The surface of the regulator HpaR that this minibinder covers runs from a set of β-strands and their loops across neighboring helices, mixing nonpolar patches with charged side chains. The binder has 63 residues, folded into three helices and a short tail.

Target sequence: MEANQIEKLSEATERPQPPATRRALPMALLQARESVMSRFRPVLHEHGITEQQWRVMRVLSENDVLTAMAISEQANIFASSLSRILKTLEKHGLVVRLKSVDDARLTLIRLTEEGHDIIDQIAPESLSIYAKLEEELGGGERIELLISMLNELTELHHK

Starting binder: MSREEEDRLFLELFRAFDRYVRSPGGGDRELERAFERALARFREFQSSSPAGRRRRAWLRYLP

None of these binders has been made or tested, and all structures and binding effects are predictions. Each variant is built on the best design so far, the incumbent, and compared with it. Mutated residues belong to the binder, and the partners they contact belong to the target.

With L11F and R22G in helix 1, the binder is predicted to bind about as before, so the starting design stays. Phe11, like leucine, only grazes Leu98. Glycine gives up Arg22's hydrogen bond to Ser100, salt bridge to Asp102 and packing on Leu106, which suggests that these contacts are dispensable.

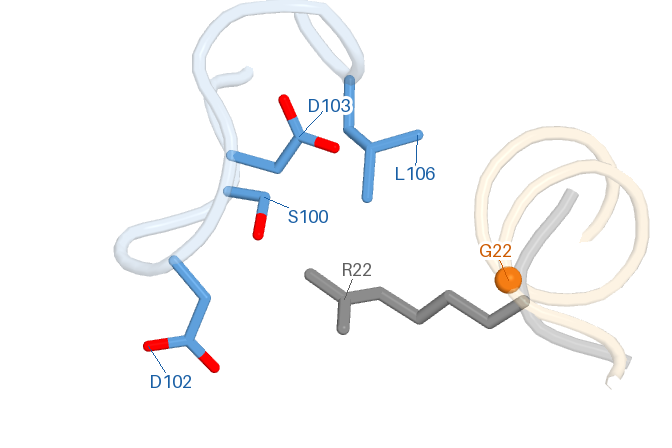
R22G beside the target's Ser100, Asp102 and Leu106, with the old side chain gray, the new one orange and target residues blue. Here and below, any dashes link polar atoms that lie close in one sampled model; a bond that most other predictions lack is treated as absent in the text.

Benchmarked against the incumbent, the D18E, Q46R variant ranks higher for predicted binding, and both mutations are carried forward. In helix 1, the longer Glu18 hydrogen-bonds to Ser100, which aspartate only brushed. In helix 2, Arg46 retains glutamine's packing on Asp64 and adds a salt bridge to Glu113 and a hydrogen bond to His116. A cation plausibly suits this acidic neighborhood, although either mutation could supply the gain.

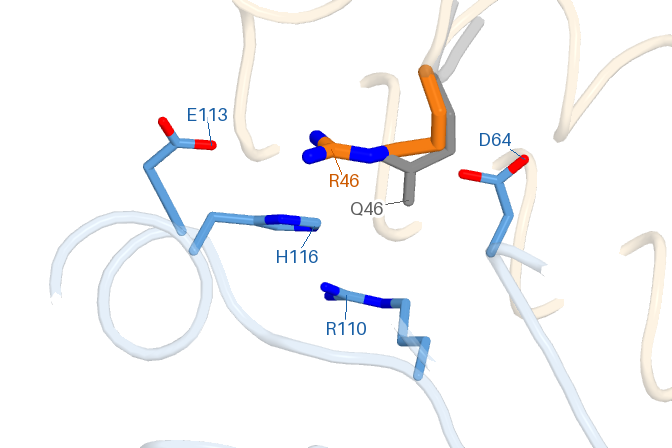
Q46R with the target's Asp64, Arg110, Glu113 and His116.

For R43Y in helix 2, the forecast is a severe impairment. Tyrosine still rests on Asp64 but loses arginine's hydrogen bond to the Asn63 backbone. That bond, perhaps helped by a positive charge beside the aspartate, appears to matter more than packing.

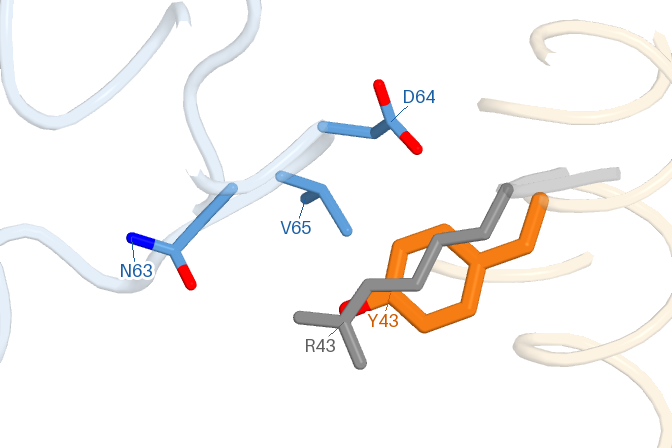
R43Y with the target's Asn63, Asp64 and Val65.

For E6Y in helix 1 with L59W and Y61K in helix 3, the model expects binding to fall. Tyr6 lies against Arg110 without glutamate's salt bridge. Trp59 trades a backbone hydrogen bond to the target's Arg58 for a bond to Glu62 and packing on Ser61. Lys61 keeps Leu127 but loses Ser126 and Tyr130 as partners. The cost cannot be assigned to one mutation.

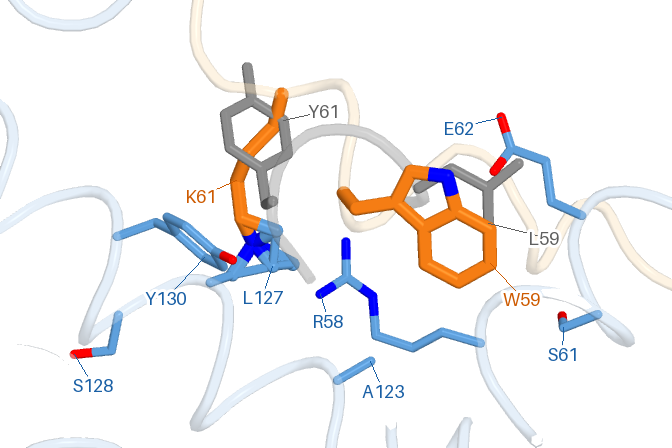
L59W and Y61K with the target's Arg58, Glu62, Leu127 and Tyr130.

According to the prediction, the L13F, L39N variant binds far worse than the incumbent. Leu13 in helix 1 packs on Val65 and Leu108, while Leu39 in helix 2 skims Val65. The variant cannot be placed reliably on the target, so crowding by phenylalanine or poor burial of asparagine remains conjecture.

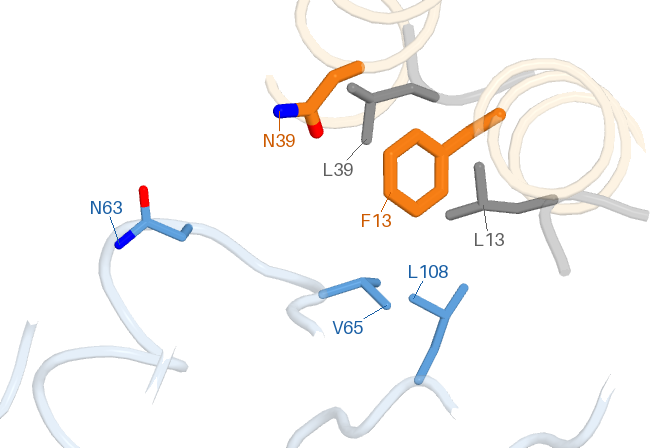
L13F and L39N with the target's Val65 and Leu108.

From what the model says, E6D in helix 1 likely diminishes binding. The shorter aspartate preserves both the packing and the salt bridge with Arg110, so local contacts do not explain the decline. Elsewhere, the binder's Arg46 loses Glu113 and approaches the like-charged Arg110.

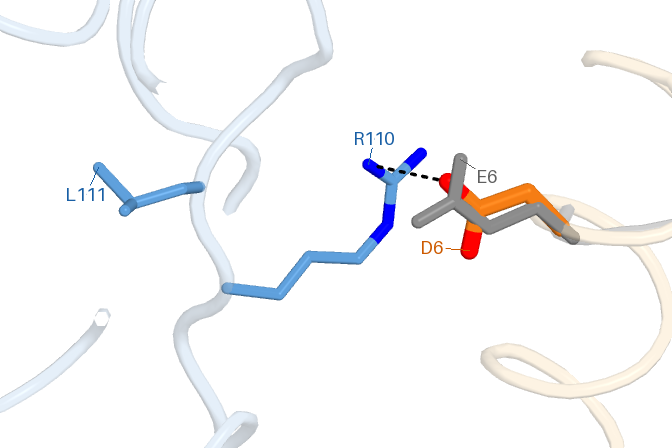
E6D with the target's Arg110 and Leu111.

With P63M at the tip of its tail, the binder is expected to bind more loosely. Methionine keeps proline's packing on Met37, Phe40 and Trp54 and its backbone hydrogen bonds, and even reaches Leu44. Proline's rigidity may be worth more than the added reach; the binder's Arg43, Arg46 and Arg55 also lose polar contacts.

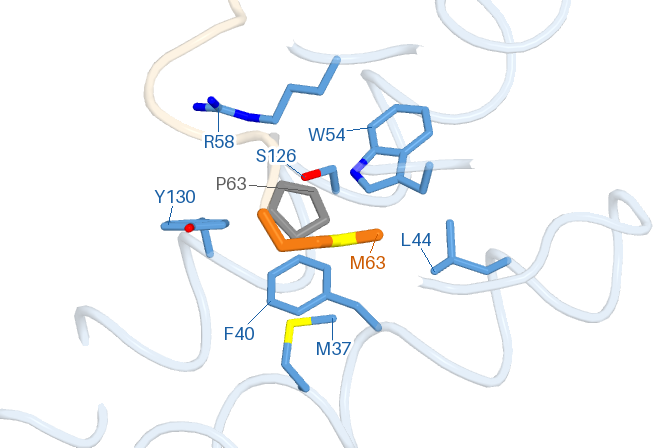
P63M with the target's Met37, Phe40, Leu44 and Trp54.

Set against the incumbent, the F14L, L39F, L59Y variant ranks far lower for predicted binding. It shrinks the helix 1 ring that covers Leu98, Lys99, Ser100 and Leu108, and enlarges leucines near Val65 (helix 2) and Glu62 (helix 3). No dependable binding arrangement emerges to show which change is responsible.

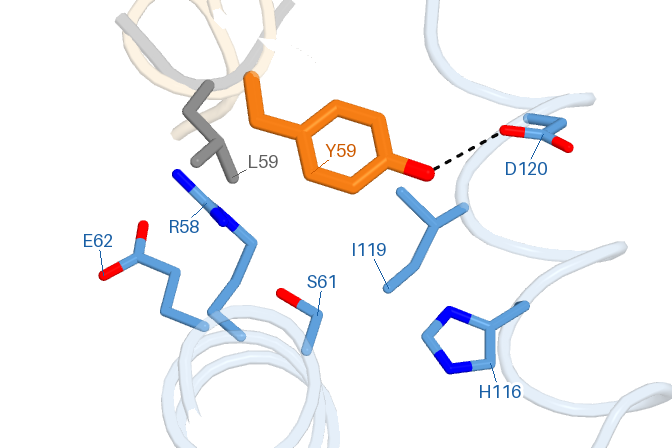
L59Y with the target's Arg58, Ser61, Glu62 and Asp120.

For F17Y in helix 1, the forecast is a probable improvement, and the variant becomes the incumbent. Tyrosine sits on Thr67, Leu106 and Leu108 just as phenylalanine did. Its hydroxyl may suit the partly polar edge of this patch, but no new hydrogen bond accounts for the gain.

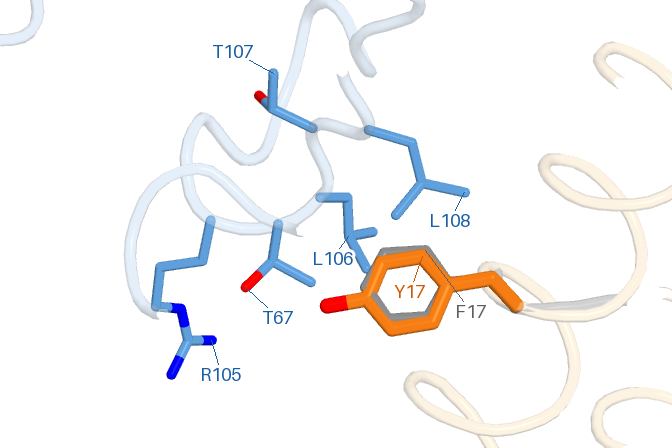
F17Y with the target's Thr67, Leu106 and Leu108.

For L11H in helix 1 with L59Y in helix 3, the model expects binding to fall. His11 keeps leucine's contact with Leu98. Tyr59 retains the backbone bond to the target's Arg58 but leaves Glu62 for Ile119 and a hydrogen bond to Asp120. These gains evidently do not suffice, and the binder's Arg43 and Arg46 lose their links to Asn63 and Glu113.

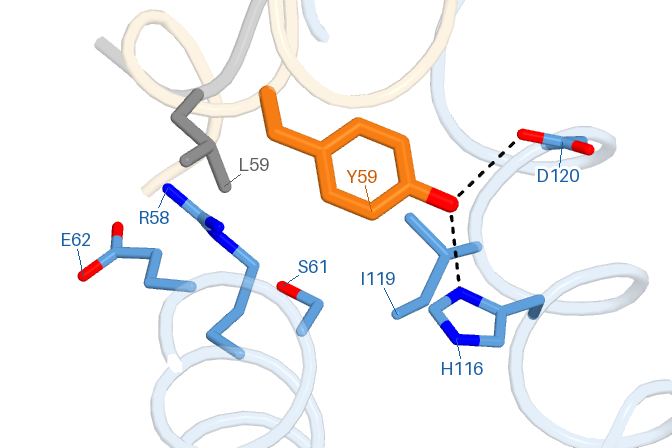
L59Y with the target's Ser61, Glu62, Ile119 and Asp120.

The E6Y, R22K, R55K variant is predicted to bind worse than the incumbent. In helix 1, Tyr6 exchanges the Arg110 salt bridge for a hydrogen bond to His116, while Lys22 keeps arginine's contacts and pairs with Asp102. In helix 3, Lys55 abandons Glu113 and Asp120 for Ser61 and Asp64. Arginine's broad guanidinium group may span those helical acids better, though the mutations are not separated.

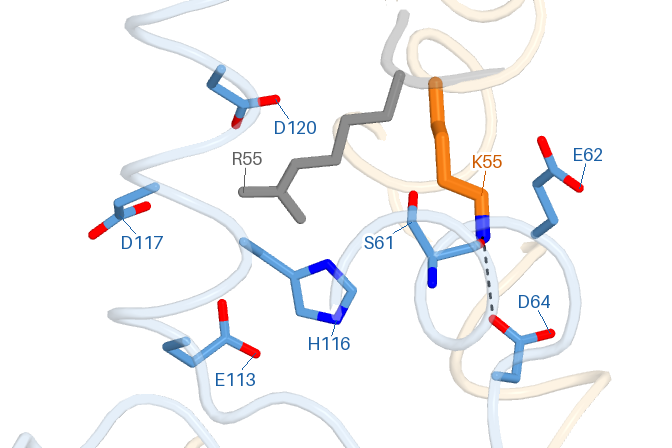
R55K with the target's Ser61, Asp64, Glu113 and Asp120.

By the model's account, combining Y17F, R22N and R55T likely diminishes binding greatly. In helix 1, Phe17 packs as before but lacks the favorable hydroxyl, and Asn22 loses the bond to Ser100. In helix 3, Thr55 hydrogen-bonds to His116 but cannot form salt bridges with Glu113 and Asp120. Since glycine was tolerated at position 22, the other mutations are likelier causes.

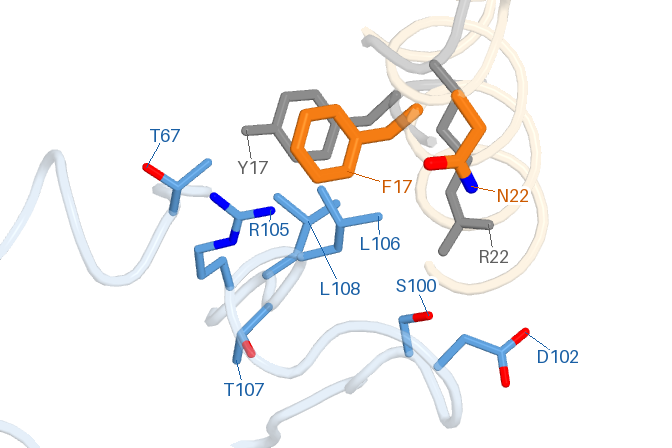
Y17F and R22N with the target's Thr67, Ser100, Leu106 and Leu108.

With F14L and E18T in helix 1, predicted binding is much looser. Leu14 holds Leu98 and Leu108 but no longer reaches Lys99 or Leu106. Thr18 settles on Leu106, which glutamate only grazes in the incumbent. Lost aromatic coverage of the strands is a plausible cause, although the leucine is never tried alone.

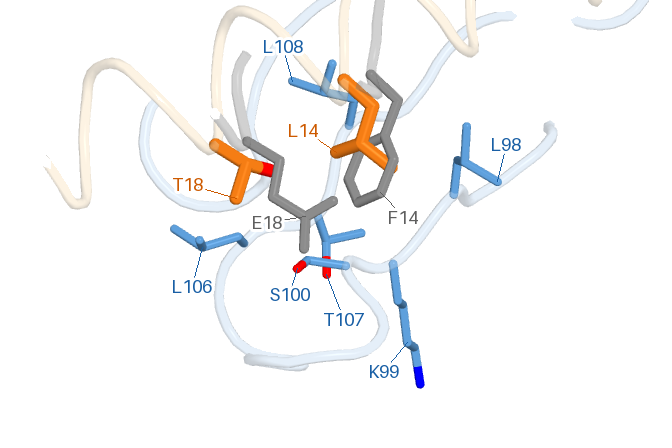
F14L and E18T with the target's Leu98, Lys99, Leu106 and Leu108.

Compared with the incumbent, the R43K, R60P, L62W variant ranks lower for predicted binding. Lys43 in helix 2 loses the Asn63 backbone bond despite keeping the charge. Pro60 removes a salt bridge to Glu144 and may distort helix 3. In the tail, Trp62 retains the target's Trp54 and gains a backbone bond to Tyr130, but leaves Ile119 and Ala123, perhaps being too bulky for leucine's place.

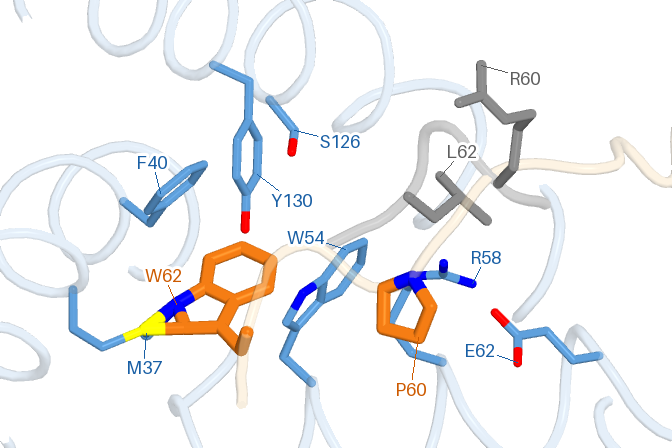
L62W and R60P with the target's Trp54, Arg58 and Tyr130, the old binder laid onto the new pose.

For R22H with R43G, the forecast is a severe impairment. His22 in helix 1 keeps Leu106 but loses Ser100. Gly43 in helix 2 forfeits the Asn63 bond and most contact with Asp64, and glycine tends to destabilize helices. The earlier results point to position 43 as the main cause.

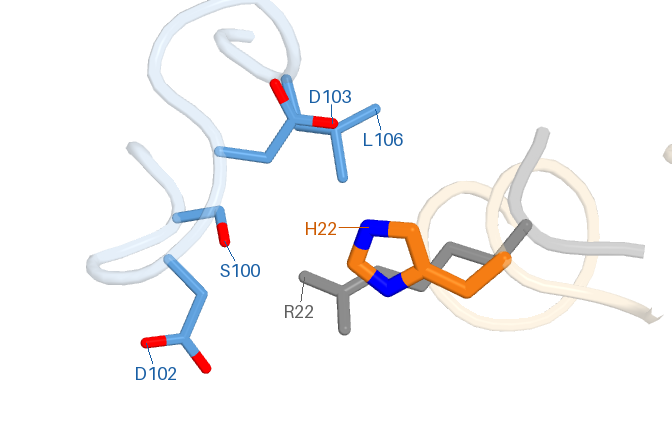
R22H with the target's Ser100, Asp102 and Leu106.

For Y17F, R46A and P63F together, the model expects binding to fall steeply. The variant removes the hydroxyl near Thr67 in helix 1, the arginine joining helix 2 to Glu113 and His116, and the tail proline that nestles against Trp54. Its placement on the target is too uncertain for new contacts to be read.

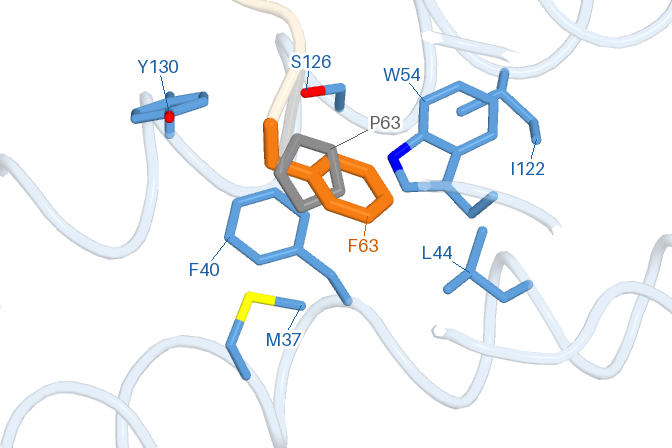
P63F with the target's Met37, Phe40 and Trp54.

According to the prediction, the L31E variant binds worse than the incumbent. Neither side chain at this helix 2 position makes lasting contact with the target, so the effect is presumably indirect, perhaps through the binder's own packing. The binder's Arg46 also switches from Glu113 to Asp64.

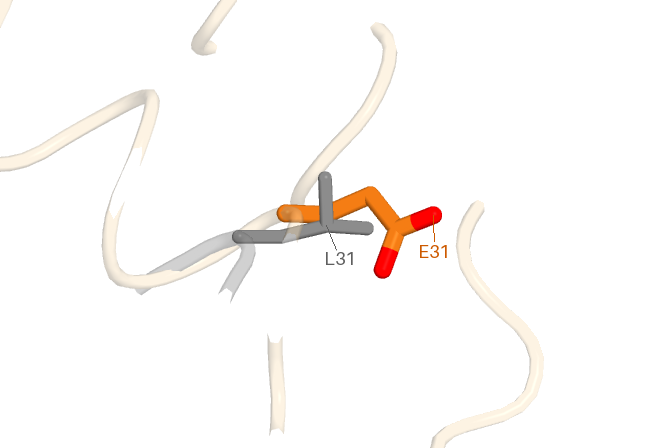
L31E, with no target residue close enough to be drawn.

From what the model says, the combination of E6T, A51E and W58Q likely enhances binding, and all are carried forward. In helix 1, Thr6 still packs on Arg110, shedding both a salt bridge and a like-charge approach to Glu113. In helix 3, Gln58 keeps Ala123 and hydrogen-bonds to Asp120, against which tryptophan merely packed. Glu51, replacing an alanine with no steady partner, sits near Glu113 and Asp120, an apparent repulsion. The glutamine's bond is an attractive explanation, but it is not isolated.

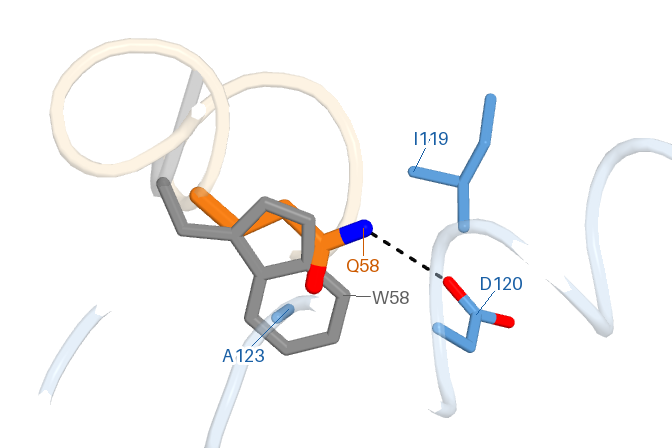
W58Q with the target's Ile119, Asp120 and Ala123.

With M1L and R54A, the binder is expected to bind as before, and the incumbent stays. At the N-terminus, leucine brushes Glu113 as methionine did. Ala54 in helix 3 drops a salt bridge to Asp120, perhaps cheaply because the binder's Arg55 and Gln58 also engage that aspartate in the incumbent.

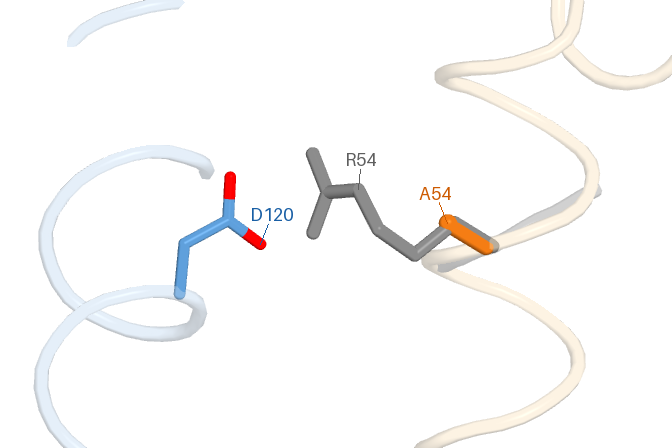
R54A with the target's Asp120.

The best design overall carries E6T, F17Y, D18E, Q46R, A51E and W58Q. It is predicted to bind far better than the starting design, through a confidently modelled interface.

Final binder: MSREETDRLFLELFRAYERYVRSPGGGDRELERAFERALARFREFRSSSPEGRRRRAQLRYLP

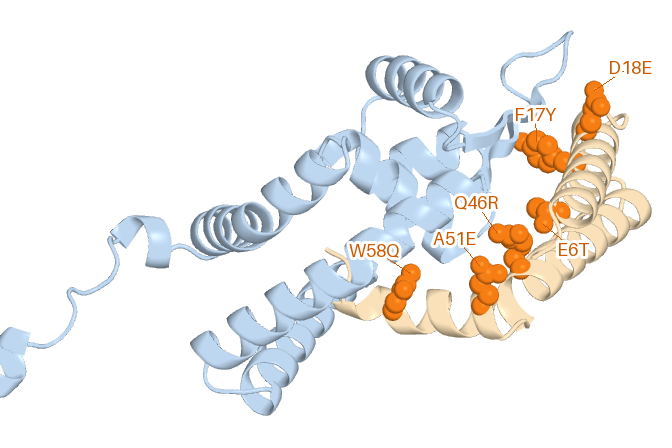
The final complex, with the target pale blue, the binder pale orange and the side chains that differ from the start as orange spheres.

On the target's strands and loops, the predictions favor a nonpolar face from the binder's helix 1: Phe10, Leu13, Phe14 and Tyr17 spread over Val65, Leu98, Leu106 and Leu108. Tyrosine outperforms phenylalanine at position 17, whereas Phe10 is never varied. Near the target's Asn63, Asp64, Glu113 and Asp120, they favor arginines at binder positions 43, 46 and 55, most clearly at 43, and accommodate a hydrogen-bonding glutamine at 58. Beside the target's Trp54, they favor the compact tail of Leu62 and Pro63.

The binder's Arg22 and Arg54 appear expendable despite their salt bridges. The predictions argue against replacing Arg43 or Pro63, putting aspartate at position 6, or putting glutamate at position 31, away from the interface. On the weaker evidence of combined mutations, they also discourage shrinking Phe14, replacing Arg55, and enlarging the leucines at positions 13, 59 and 62.